Sixty-four residues against a glucokinase: varying a minibinder

The target is a glucokinase from Desulfovibrionaceae, with this sequence: MPYIMAVDLGGTNCRFAGFTLDKGILSLHRMGKRKTAELPDTGALISACGTALDRHPRTADAFVVGMAGPVADPLKARLTNAPLEVDLTDAGERYGIRSCRIINDFTAEACACLTEAGSSAHCVLDAPGPRPAGPIGIIGAGTGLGTASLIRDSHGSWLPLPAEGGHVIFPFIGKEEAAFQDFAARELGLACLSGDDVLSGRGLRLLHLFLTGERREAHEIAAEAFGSETGTLRWYARFYARACRNWALSTLCTGGLFITGGIALRNPLVTECAAFREAFYEGPHRRLLERIPVRRFTDMNSGLWGSAWFGMRMTA

The starting minibinder has this sequence: EYVVLTLADLRELQEALDALDAEVDPEAAFLGGPSKRKGKRSPAEMDRLADEIIEDFIRRKRAR

Predicted complex (target, then binder):
Amino acid sequence: MPYIMAVDLGGTNCRFAGFTLDKGILSLHRMGKRKTAELPDTGALISACGTALDRHPRTADAFVVGMAGPVADPLKARLTNAPLEVDLTDAGERYGIRSCRIINDFTAEACACLTEAGSSAHCVLDAPGPRPAGPIGIIGAGTGLGTASLIRDSHGSWLPLPAEGGHVIFPFIGKEEAAFQDFAARELGLACLSGDDVLSGRGLRLLHLFLTGERREAHEIAAEAFGSETGTLRWYARFYARACRNWALSTLCTGGLFITGGIALRNPLVTECAAFREAFYEGPHRRLLERIPVRRFTDMNSGLWGSAWFGMRMTA
Amino acid sequence: EYVVLTLADLRELQEALDALDAEVDPEAAFLGGPSKRKGKRSPAEMDRLADEIIEDFIRRKRAR
């Protein structure tokens, strides 16, 4: 029975999970967590994984590390918000690991759509009738805005596609939003704003300041304003929905759009309020958008499931 | 033996682990990003507490 180890390597926390694979079905066996600050190098990461899972990564049939930041090399990458560099180039000789890979965190989130985490996702906007298997879109906001997609290749296999859709210039509509755009661009010292600037924690802080005059941390705003249909919620949800609809149209994700990222996952009203629904369907192509189901992950460990799915494909 | 974990189980575990991170930097915990603050506990102490949370969680789910 194949055993797959997945790592979610963040700037503050590193999470480990072991999965068993039986007849194409991944089952979570064990989990662990370490502070990233306790992991100065690759050897420390591998040792911590072995301790946390009570099983050395050399015994795994696949060892997959999902991490934030650009991943140009499948075996070597540096974490964007910490000094740790993961180098697996000689993992067979140095650690006995026969099969390993580093992937981007949004590649992992995309793959999670194909796992139990995806099939159990919450329905945000339903789409009636049968639909063919089409592309899948993934989008989510936290410290920034991330995007990815999945397509089928010529053999019918799923292929994750990375993207930088969160850095596309964000469209503002009408006088009130133009005023917010000018305010936020000045506060950030930027010529223009991307979705990453608008939907991130920093964007949420600036939106609340613009609307209320009060400076708050993003978590405080969520506690005070995201439990009901406040002005801050309506504007933020409208912007989030706009980013979501634009990604859906860019990918033609008739197979579904999945929302991840801590802000929406921790604050369901962001995607479940009327402002989100109205903004998602607003404007041209409403009929196409109505055929795209929108779902939200409820499992904060979706990246671990996605990395395990990627590892499963490596054992095929 | 396998432990079958529901999404409710995973949410419960995640909330408990999040509470540890929120004691240090609630904004970073909310956003899922790097902490801008240092807590009273060392990272190693935080790891030991996380291990206790995970072990208690697994023990409870194996017993059902």
């Amino acid at each position: 029975m194949p055993y797959i180890m997945a790592v979610d390597l963040g700037g503050t926390n590193c999470r480990f999970a072991g999965f068993t694979l039986d007849k194409g079905i991944l089952s979570l066996h064990r989990m662990g967590k370490r502070k990233t600050a306790e992991l100065p190098d690759t050897g420390a990461l591998i040792s911590a994984c072995g301790t946390a899972l009570d099983r050395h990564p050399r015994t795994a049939d696949a060892f997959v590390v999902g991490m934030a930041g650009p991943v140009a090399d499948p075996l070597k990458a540096r974490l964007t918000n910490a000094p740790l560099e993961v180098d697996l180039t000689d993992a067979g000789e140095r650690y006995g690991i026969r099969s390993c890979r580093i992937i981007n965190d949004f590649t992992a989130e995309a793959c999670a759509c194909l796992t139990e985490a995806g099939s159990s996702a919450h329905c945000v906007l339903d789409a009636p009738g049968p639909r063919p298997a089409g592309p899948i879109g993934i989008i989510g906001a936290g410290t920034g805005l991330g995007t990815a997609s999945l397509i089928r290749d010529s053999h019918g296999s799923w292929l994750p596609l990375p993207a930088e859709g969160g850095h596309v210039i964000f469209p503002f509509i009408g006088k009130e939003e133009a005023a917010f755009q000018d305010f936020a661009a000045r506060e950030l010292g930027l010529a223009c704003l991307s979705g990453d600037d608008v939907l991130s924690g920093r964007g949420l802080r600036l939106l609340h300041l613009f609307l209320t005059g009060e400076r708050r941390e993003a978590h405080e705003i969520a506690a005070e304003a995201f439990g009901s249909e406040t002005g801050t919620l309506r504007w933020y949800a409208r912007f989030y929905a706009r980013a979501c609809r634009n990604w859906a149209l860019s990918t033609l994700c008739t197979g579904g759009l999945f929302i991840t990222g801590g802000i929406a996952l921790r604050n369901p009203l962001v995607t479940e309020c009327a402002a989100f629904r109205e903004a998602f369907y607003e404007g041209p192509h409403r009929r196409l958008l109505e055929r795209i189901p929108v779902r939200r992950f409820t499992d904060m460990n979706s990246g671990l499931w996605g990395s395990a799915w990627f590892g499963m494909r490596m054992t095929a | 033996e396998y432990v079958v974990l529901t999404l409710a189980d995973l949410r419960e575990l995640q909330e408990a682990l999040d509470a540890l991170d929120a004691e240090v930097d609630p904004e970073a915990a909310f956003l899922g990003g790097p902490s801008k603050r240092k807590g009273k506990r060392s990272p190693a102490e935080m790891d030991r507490l996380a291990d206790e949370i995970i072990e208690d969680f697994i023990r409870r789910k194996r017993a059902r």

The site has two main parts. Binder helices 1 and 3 lie against a target strand running from Leu28 to Lys35, which mixes nonpolar and positively charged side chains. Binder helix 2 sits among target His219, Ile263 and Arg266, and the loop after it passes target Thr12 and Asn81. All structures and effects on binding described here come from computation rather than experiment. Each mutant makes one change to the incumbent, the best design so far.

What happens on changing leucine 31 to alanine? In binder helix 2, Leu31 rests against target Gly142, Thr143, Gly201 and Ile263.

Result: predicted binding is weaker, and the mutant cannot be placed reliably on the target. Alanine is probably too short to cover the surface that leucine reaches.

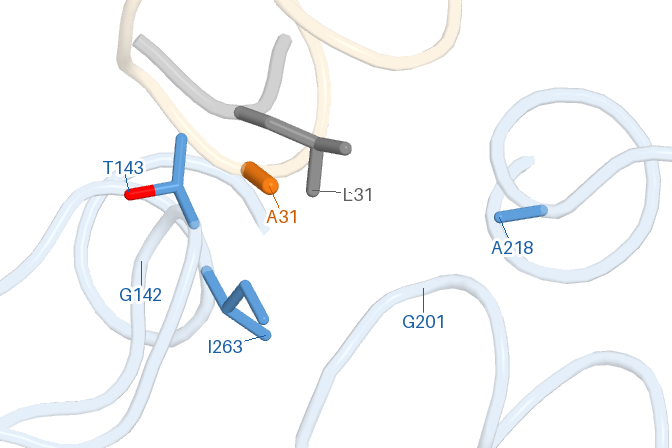
Leucine 31 to alanine, with the old side chain gray, the new one orange, and target residues including Gly142, Thr143, Gly201 and Ile263 blue. Throughout, dashed lines are the polar contacts of just the one model drawn; the discussion ignores those that don't recur across predictions.

How does proline 34 to leucine fare? Pro34 lies in the loop after binder helix 2 and touches target Asn81.

Result: the change is expected to hurt. No dependable bound structure emerges. Proline's ring restricts the backbone, so leucine may leave the loop too mobile.

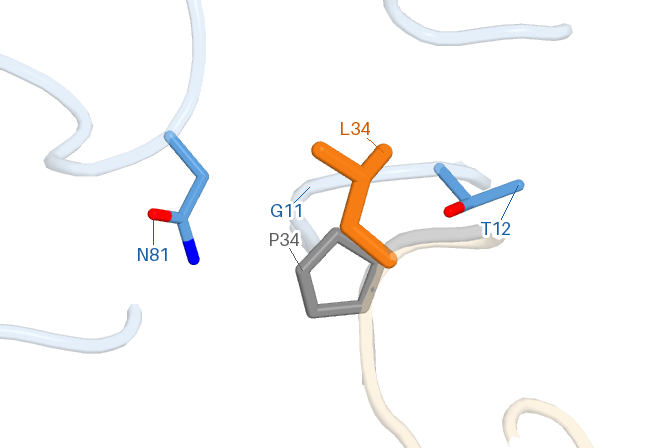
Proline 34 to leucine, near target Gly11, Thr12 and Asn81.

What about its neighbour, glycine 33 to glutamine? Binder Gly33 only grazes target Thr12 and Thr143.

Result: predicted affinity decreases, and the binder's placement becomes uncertain. Glycine allows turns that other residues make with difficulty, and glutamine may strain the loop or crowd the target.

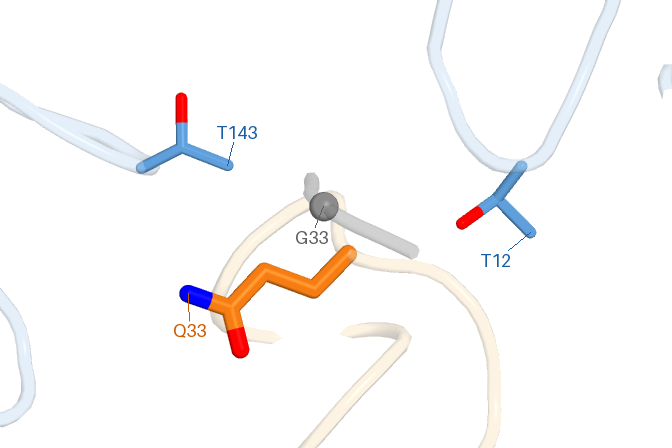
Glycine 33 to glutamine, beside target Thr12 and Thr143.

What does proline 34 to threonine do? This puts a small polar side chain where the binder's proline meets target Asn81.

Result: this is a poorer predicted binder with no clear bound arrangement, and the starting design remains the incumbent. Both a greasy and a polar replacement lose, which suggests that proline's shape is what matters.

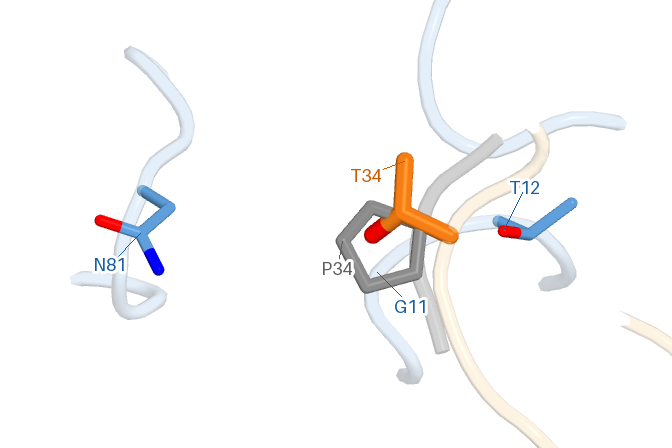
Proline 34 to threonine, with target Gly11, Thr12 and Asn81.

What follows from leucine 17 to tryptophan? Leu17, in binder helix 1, leans on target Lys33.

Result: predicted affinity increases greatly, and this mutant becomes the incumbent. Trp17 spans target Met31, Gly32 and Lys33. Glycine leaves the strand's backbone exposed, and a broad, flat ring probably covers it better than leucine can. Elsewhere, binder Val3 and Leu5 gain backbone hydrogen bonds to target His29 and Leu28 respectively, and Leu5 also touches His29, while binder Ile54 loses its contact with Gly32.

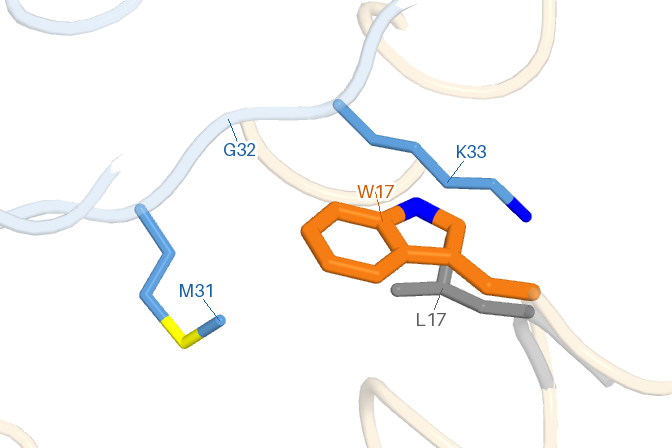
Leucine 17 to tryptophan, against target Met31, Gly32 and Lys33.

With Trp17 in place, what is the effect of proline 26 to glutamine? Pro26, in binder helix 2, sits against target His219.

Result: predicted binding is much weaker, with no trustworthy model of the complex. Proline may both shape this short helix and offer the histidine a compact surface, jobs for which flexible glutamine is poorly suited.

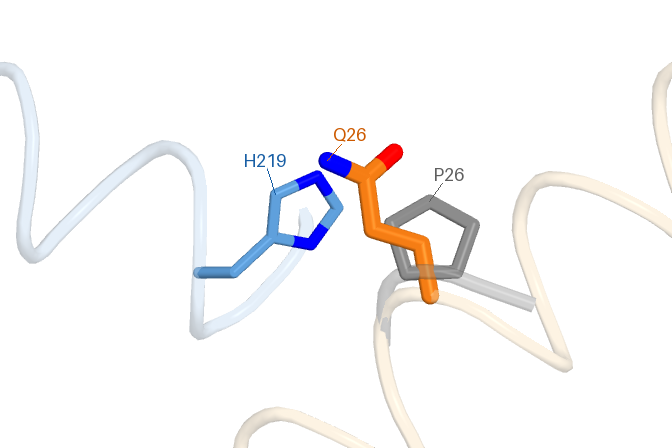
Proline 26 to glutamine, next to target His219.

How does the binder respond to changing aspartate 51 to glutamate? Asp51, in helix 3, forms a salt bridge with target Arg34.

Result: the predicted effect is strongly negative, and the binding geometry is unresolved. The charge is the same, so the likely issue is reach: an extra methylene could put the carboxylate out of line with the arginine.

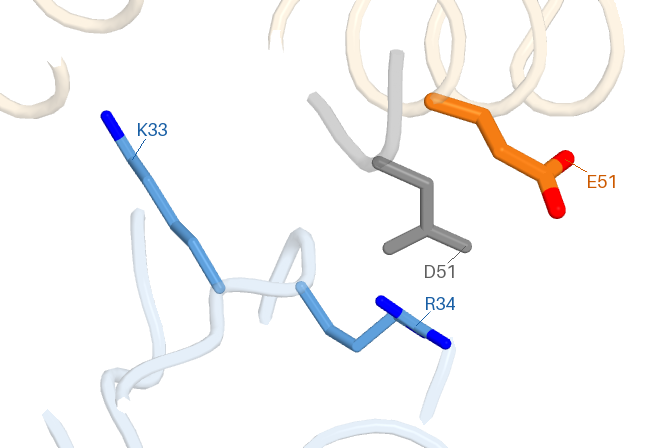
Aspartate 51 to glutamate, near target Lys33 and Arg34.

What comes of phenylalanine 30 to tyrosine? Phe30, in binder helix 2, nestles among target Ala218, His219, Ala222, Ile263 and Arg266, and its backbone hydrogen bonds to that arginine.

Result: this mutant is a far poorer predicted binder and cannot be positioned with confidence. Tyrosine adds only a hydroxyl, but this pocket may offer it neither room nor a hydrogen bond partner.

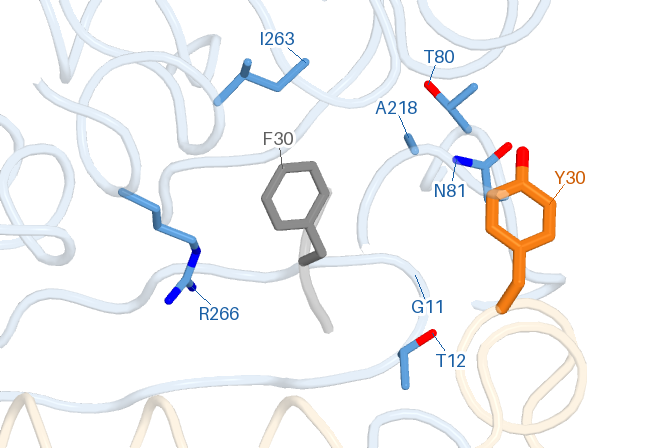
Phenylalanine 30 to tyrosine, overlaid on the incumbent's pose, with target residues including Ala218, Ile263 and Arg266.

Where does leucine 7 to tyrosine lead? In the incumbent, Leu7 of helix 1 contacts target Glu116, Ala117, Asp299 and Trp305.

Result: predicted affinity is essentially unchanged, so Leu7 stays. Tyr7 keeps target Ala117 and Asp299, trades Glu116 and Trp305 for Ser120 and Thr298, and hydrogen bonds to the Asp299 backbone. Among other shifts, binder Leu13 meets target Met31. The gains and losses plausibly cancel.

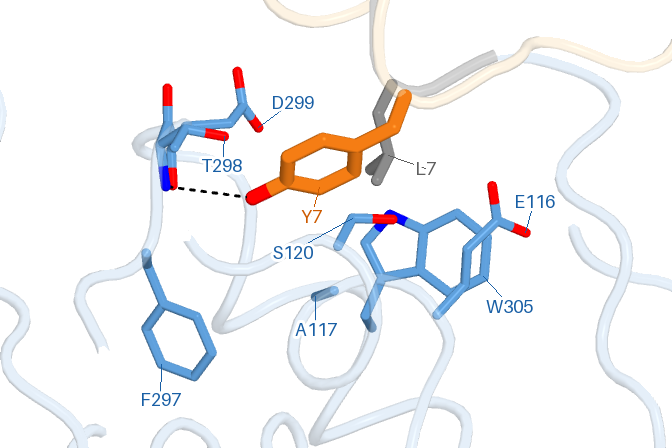
Leucine 7 to tyrosine, among target residues including Glu116, Ala117, Ser120, Thr298, Asp299 and Trp305.

And glutamine 14 to tyrosine? Gln14, in binder helix 1, hydrogen bonds to target Arg15 and Asn301 and lies against Met300.

Result: predicted affinity decreases sharply, leaving no reliable picture of the contacts. Glutamine's slim amide can donate and accept hydrogen bonds, and a bulky ring probably cannot serve both partners in the same space.

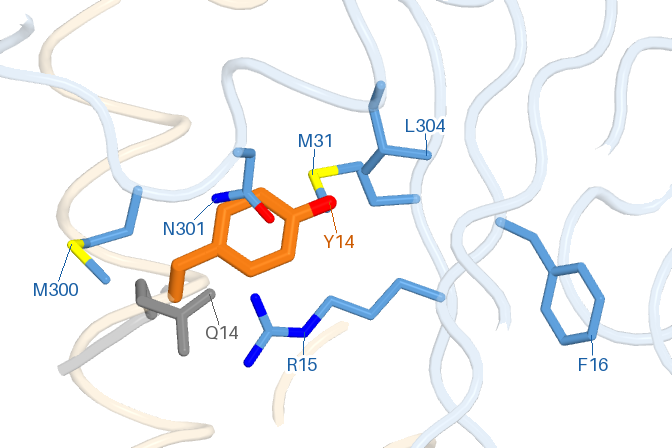
Glutamine 14 to tyrosine, overlaid on the incumbent's pose, with target residues including Arg15, Met300 and Asn301.

What happens with aspartate 21 to asparagine? Asp21, also in binder helix 1, makes salt bridges to target Lys33 and Lys35 and a hydrogen bond to Asn13.

Result: the change is expected to hurt badly, and the bound position is in doubt. Asparagine has nearly the same shape but is neutral, which points to the charge between the lysines as the important feature.

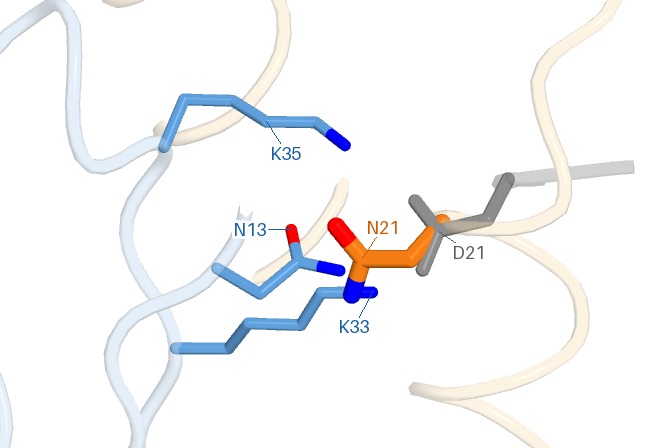
Aspartate 21 to asparagine, overlaid on the incumbent's pose, with target Asn13, Lys33 and Lys35.

How does isoleucine 58 to serine compare? Ile58, in binder helix 3, makes only glancing contact with target His29 and Arg30.

Result: predicted binding is far weaker. Ser58 has no persistent target contact. Although binder Leu13 gains target Met31, the Val3 hydrogen bond to target His29 goes, as does the packing of binder Leu7 on Asp299 and binder Asp47 on Lys35. Isoleucine's own contacts do not explain so large a loss; it may brace the binder's fold.

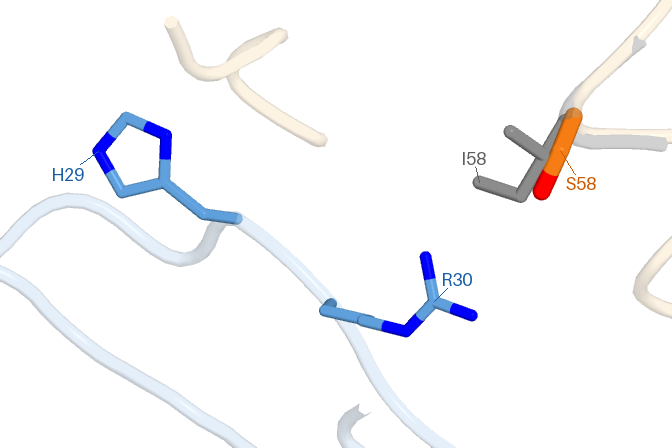
Isoleucine 58 to serine, near target His29 and Arg30.

What does tyrosine 2 to proline bring? Tyr2, in the binder's opening loop, touches target His29 in the incumbent.

Result: the predicted effect is positive, and Pro2 joins Trp17 in the incumbent. Proline also touches His29, and binder Leu13 picks up target Met31. That contact appeared in the Tyr7 and Ser58 mutants too, so it is not a sufficient explanation. Proline may stiffen the loop where it runs beside the target strand.

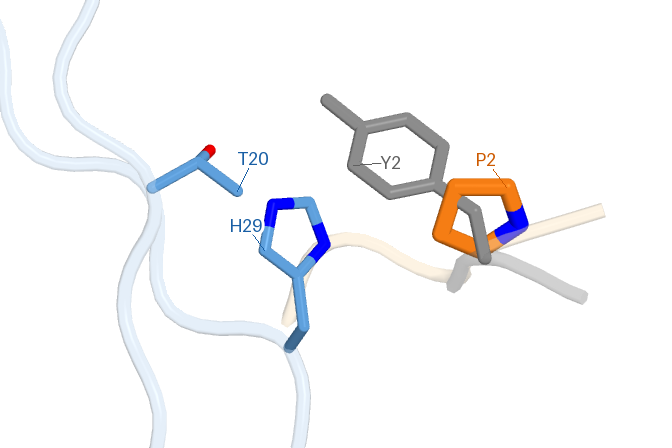
Tyrosine 2 to proline, with target Thr20 and His29.

What is the effect of alanine 29 to aspartate? Ala29, in binder helix 2, hydrogen bonds through its backbone to target Arg266.

Result: predicted affinity decreases, so alanine stays. Asp29 keeps the backbone bond and adds a salt bridge to Arg266, so the contacts do not account for the loss. Aspartate may destabilize the helix, or compete with binder Asp18, which already pairs with that arginine.

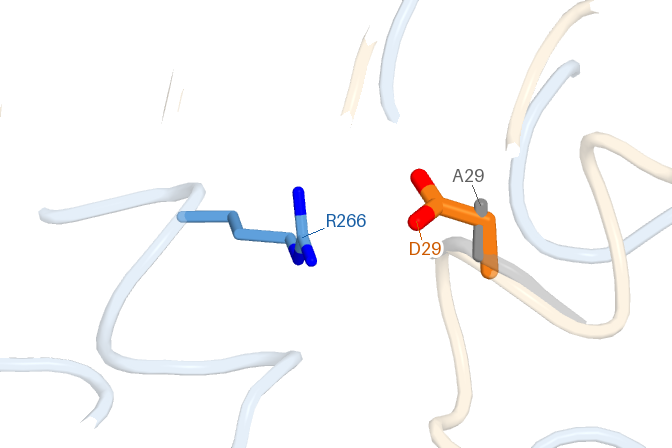
Alanine 29 to aspartate, beside target Arg266.

How does isoleucine 54 to tyrosine turn out? Ile54, in binder helix 3, now just brushes target Met31.

Result: predicted binding is stronger, and Tyr54 is carried forward. It lies against target Arg30 and Met31 and hydrogen bonds to the Met31 backbone. The longer side chain seems to bridge a gap, bringing a ring for packing and a hydroxyl suited to exposed backbone.

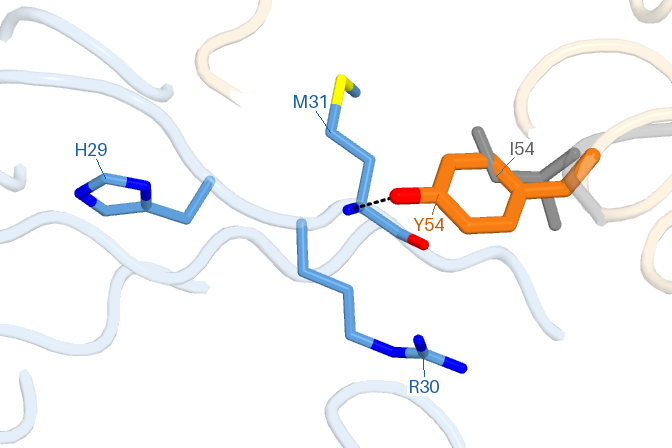
Isoleucine 54 to tyrosine, with target His29, Arg30 and Met31.

What about leucine 10 to proline? Leu10, within binder helix 1, contacts target Leu28, Met31 and Trp305.

Result: the predicted effect is large and negative, and no convincing complex is modelled. Proline lacks both leucine's reach and the backbone NH that a helix needs, so it probably gives up nonpolar packing and distorts the helix as well.

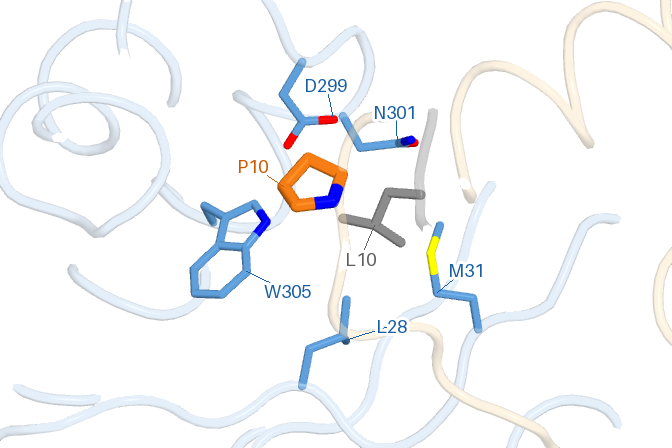
Leucine 10 to proline, overlaid on the incumbent's pose, with target residues including Leu28, Met31 and Trp305.

The best design overall combines tyrosine 2 to proline, leucine 17 to tryptophan and isoleucine 54 to tyrosine. It is a far better predicted binder than the start, and its interface is modelled with confidence.

Its sequence is: EPVVLTLADLRELQEAWDALDAEVDPEAAFLGGPSKRKGKRSPAEMDRLADEIYEDFIRRKRAR

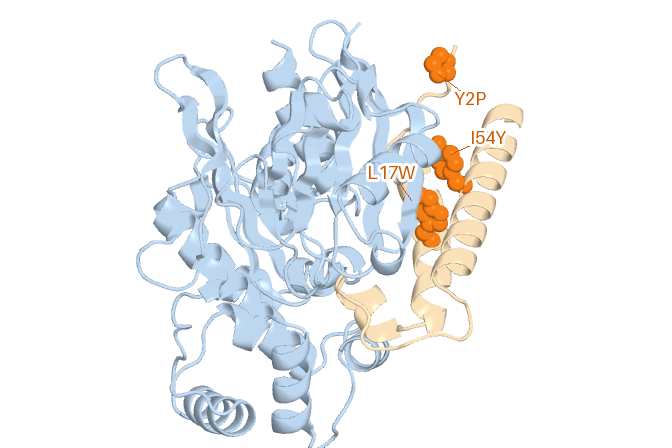
The whole final complex, with the target pale blue, the binder pale orange and the side chains that differ from the start as orange spheres.

So what does this target want from a binder? Along the target strand, the predictions favor large aromatic side chains: above all binder Trp17 over target Met31 to Lys33, and also binder Tyr54 reaching the Met31 backbone. The strand's positive charges call for aspartates at binder positions 21 and 51, where even a close relative is predicted to cost a great deal. Helix 1 also does better with leucine at 10 and the amide of Gln14, while position 7 accepts leucine or tyrosine.

In the other part of the site, the predictions favor nonpolar Phe30 and Leu31 on the binder. They also favor binder residues that touch little but probably set its shape: Pro2, Pro26, Gly33, Pro34 and Ile58. They argue against tyrosine at 14 or 30, shrinking 31 or 58, proline within helix 1, and aspartate at 29, even though it makes a salt bridge.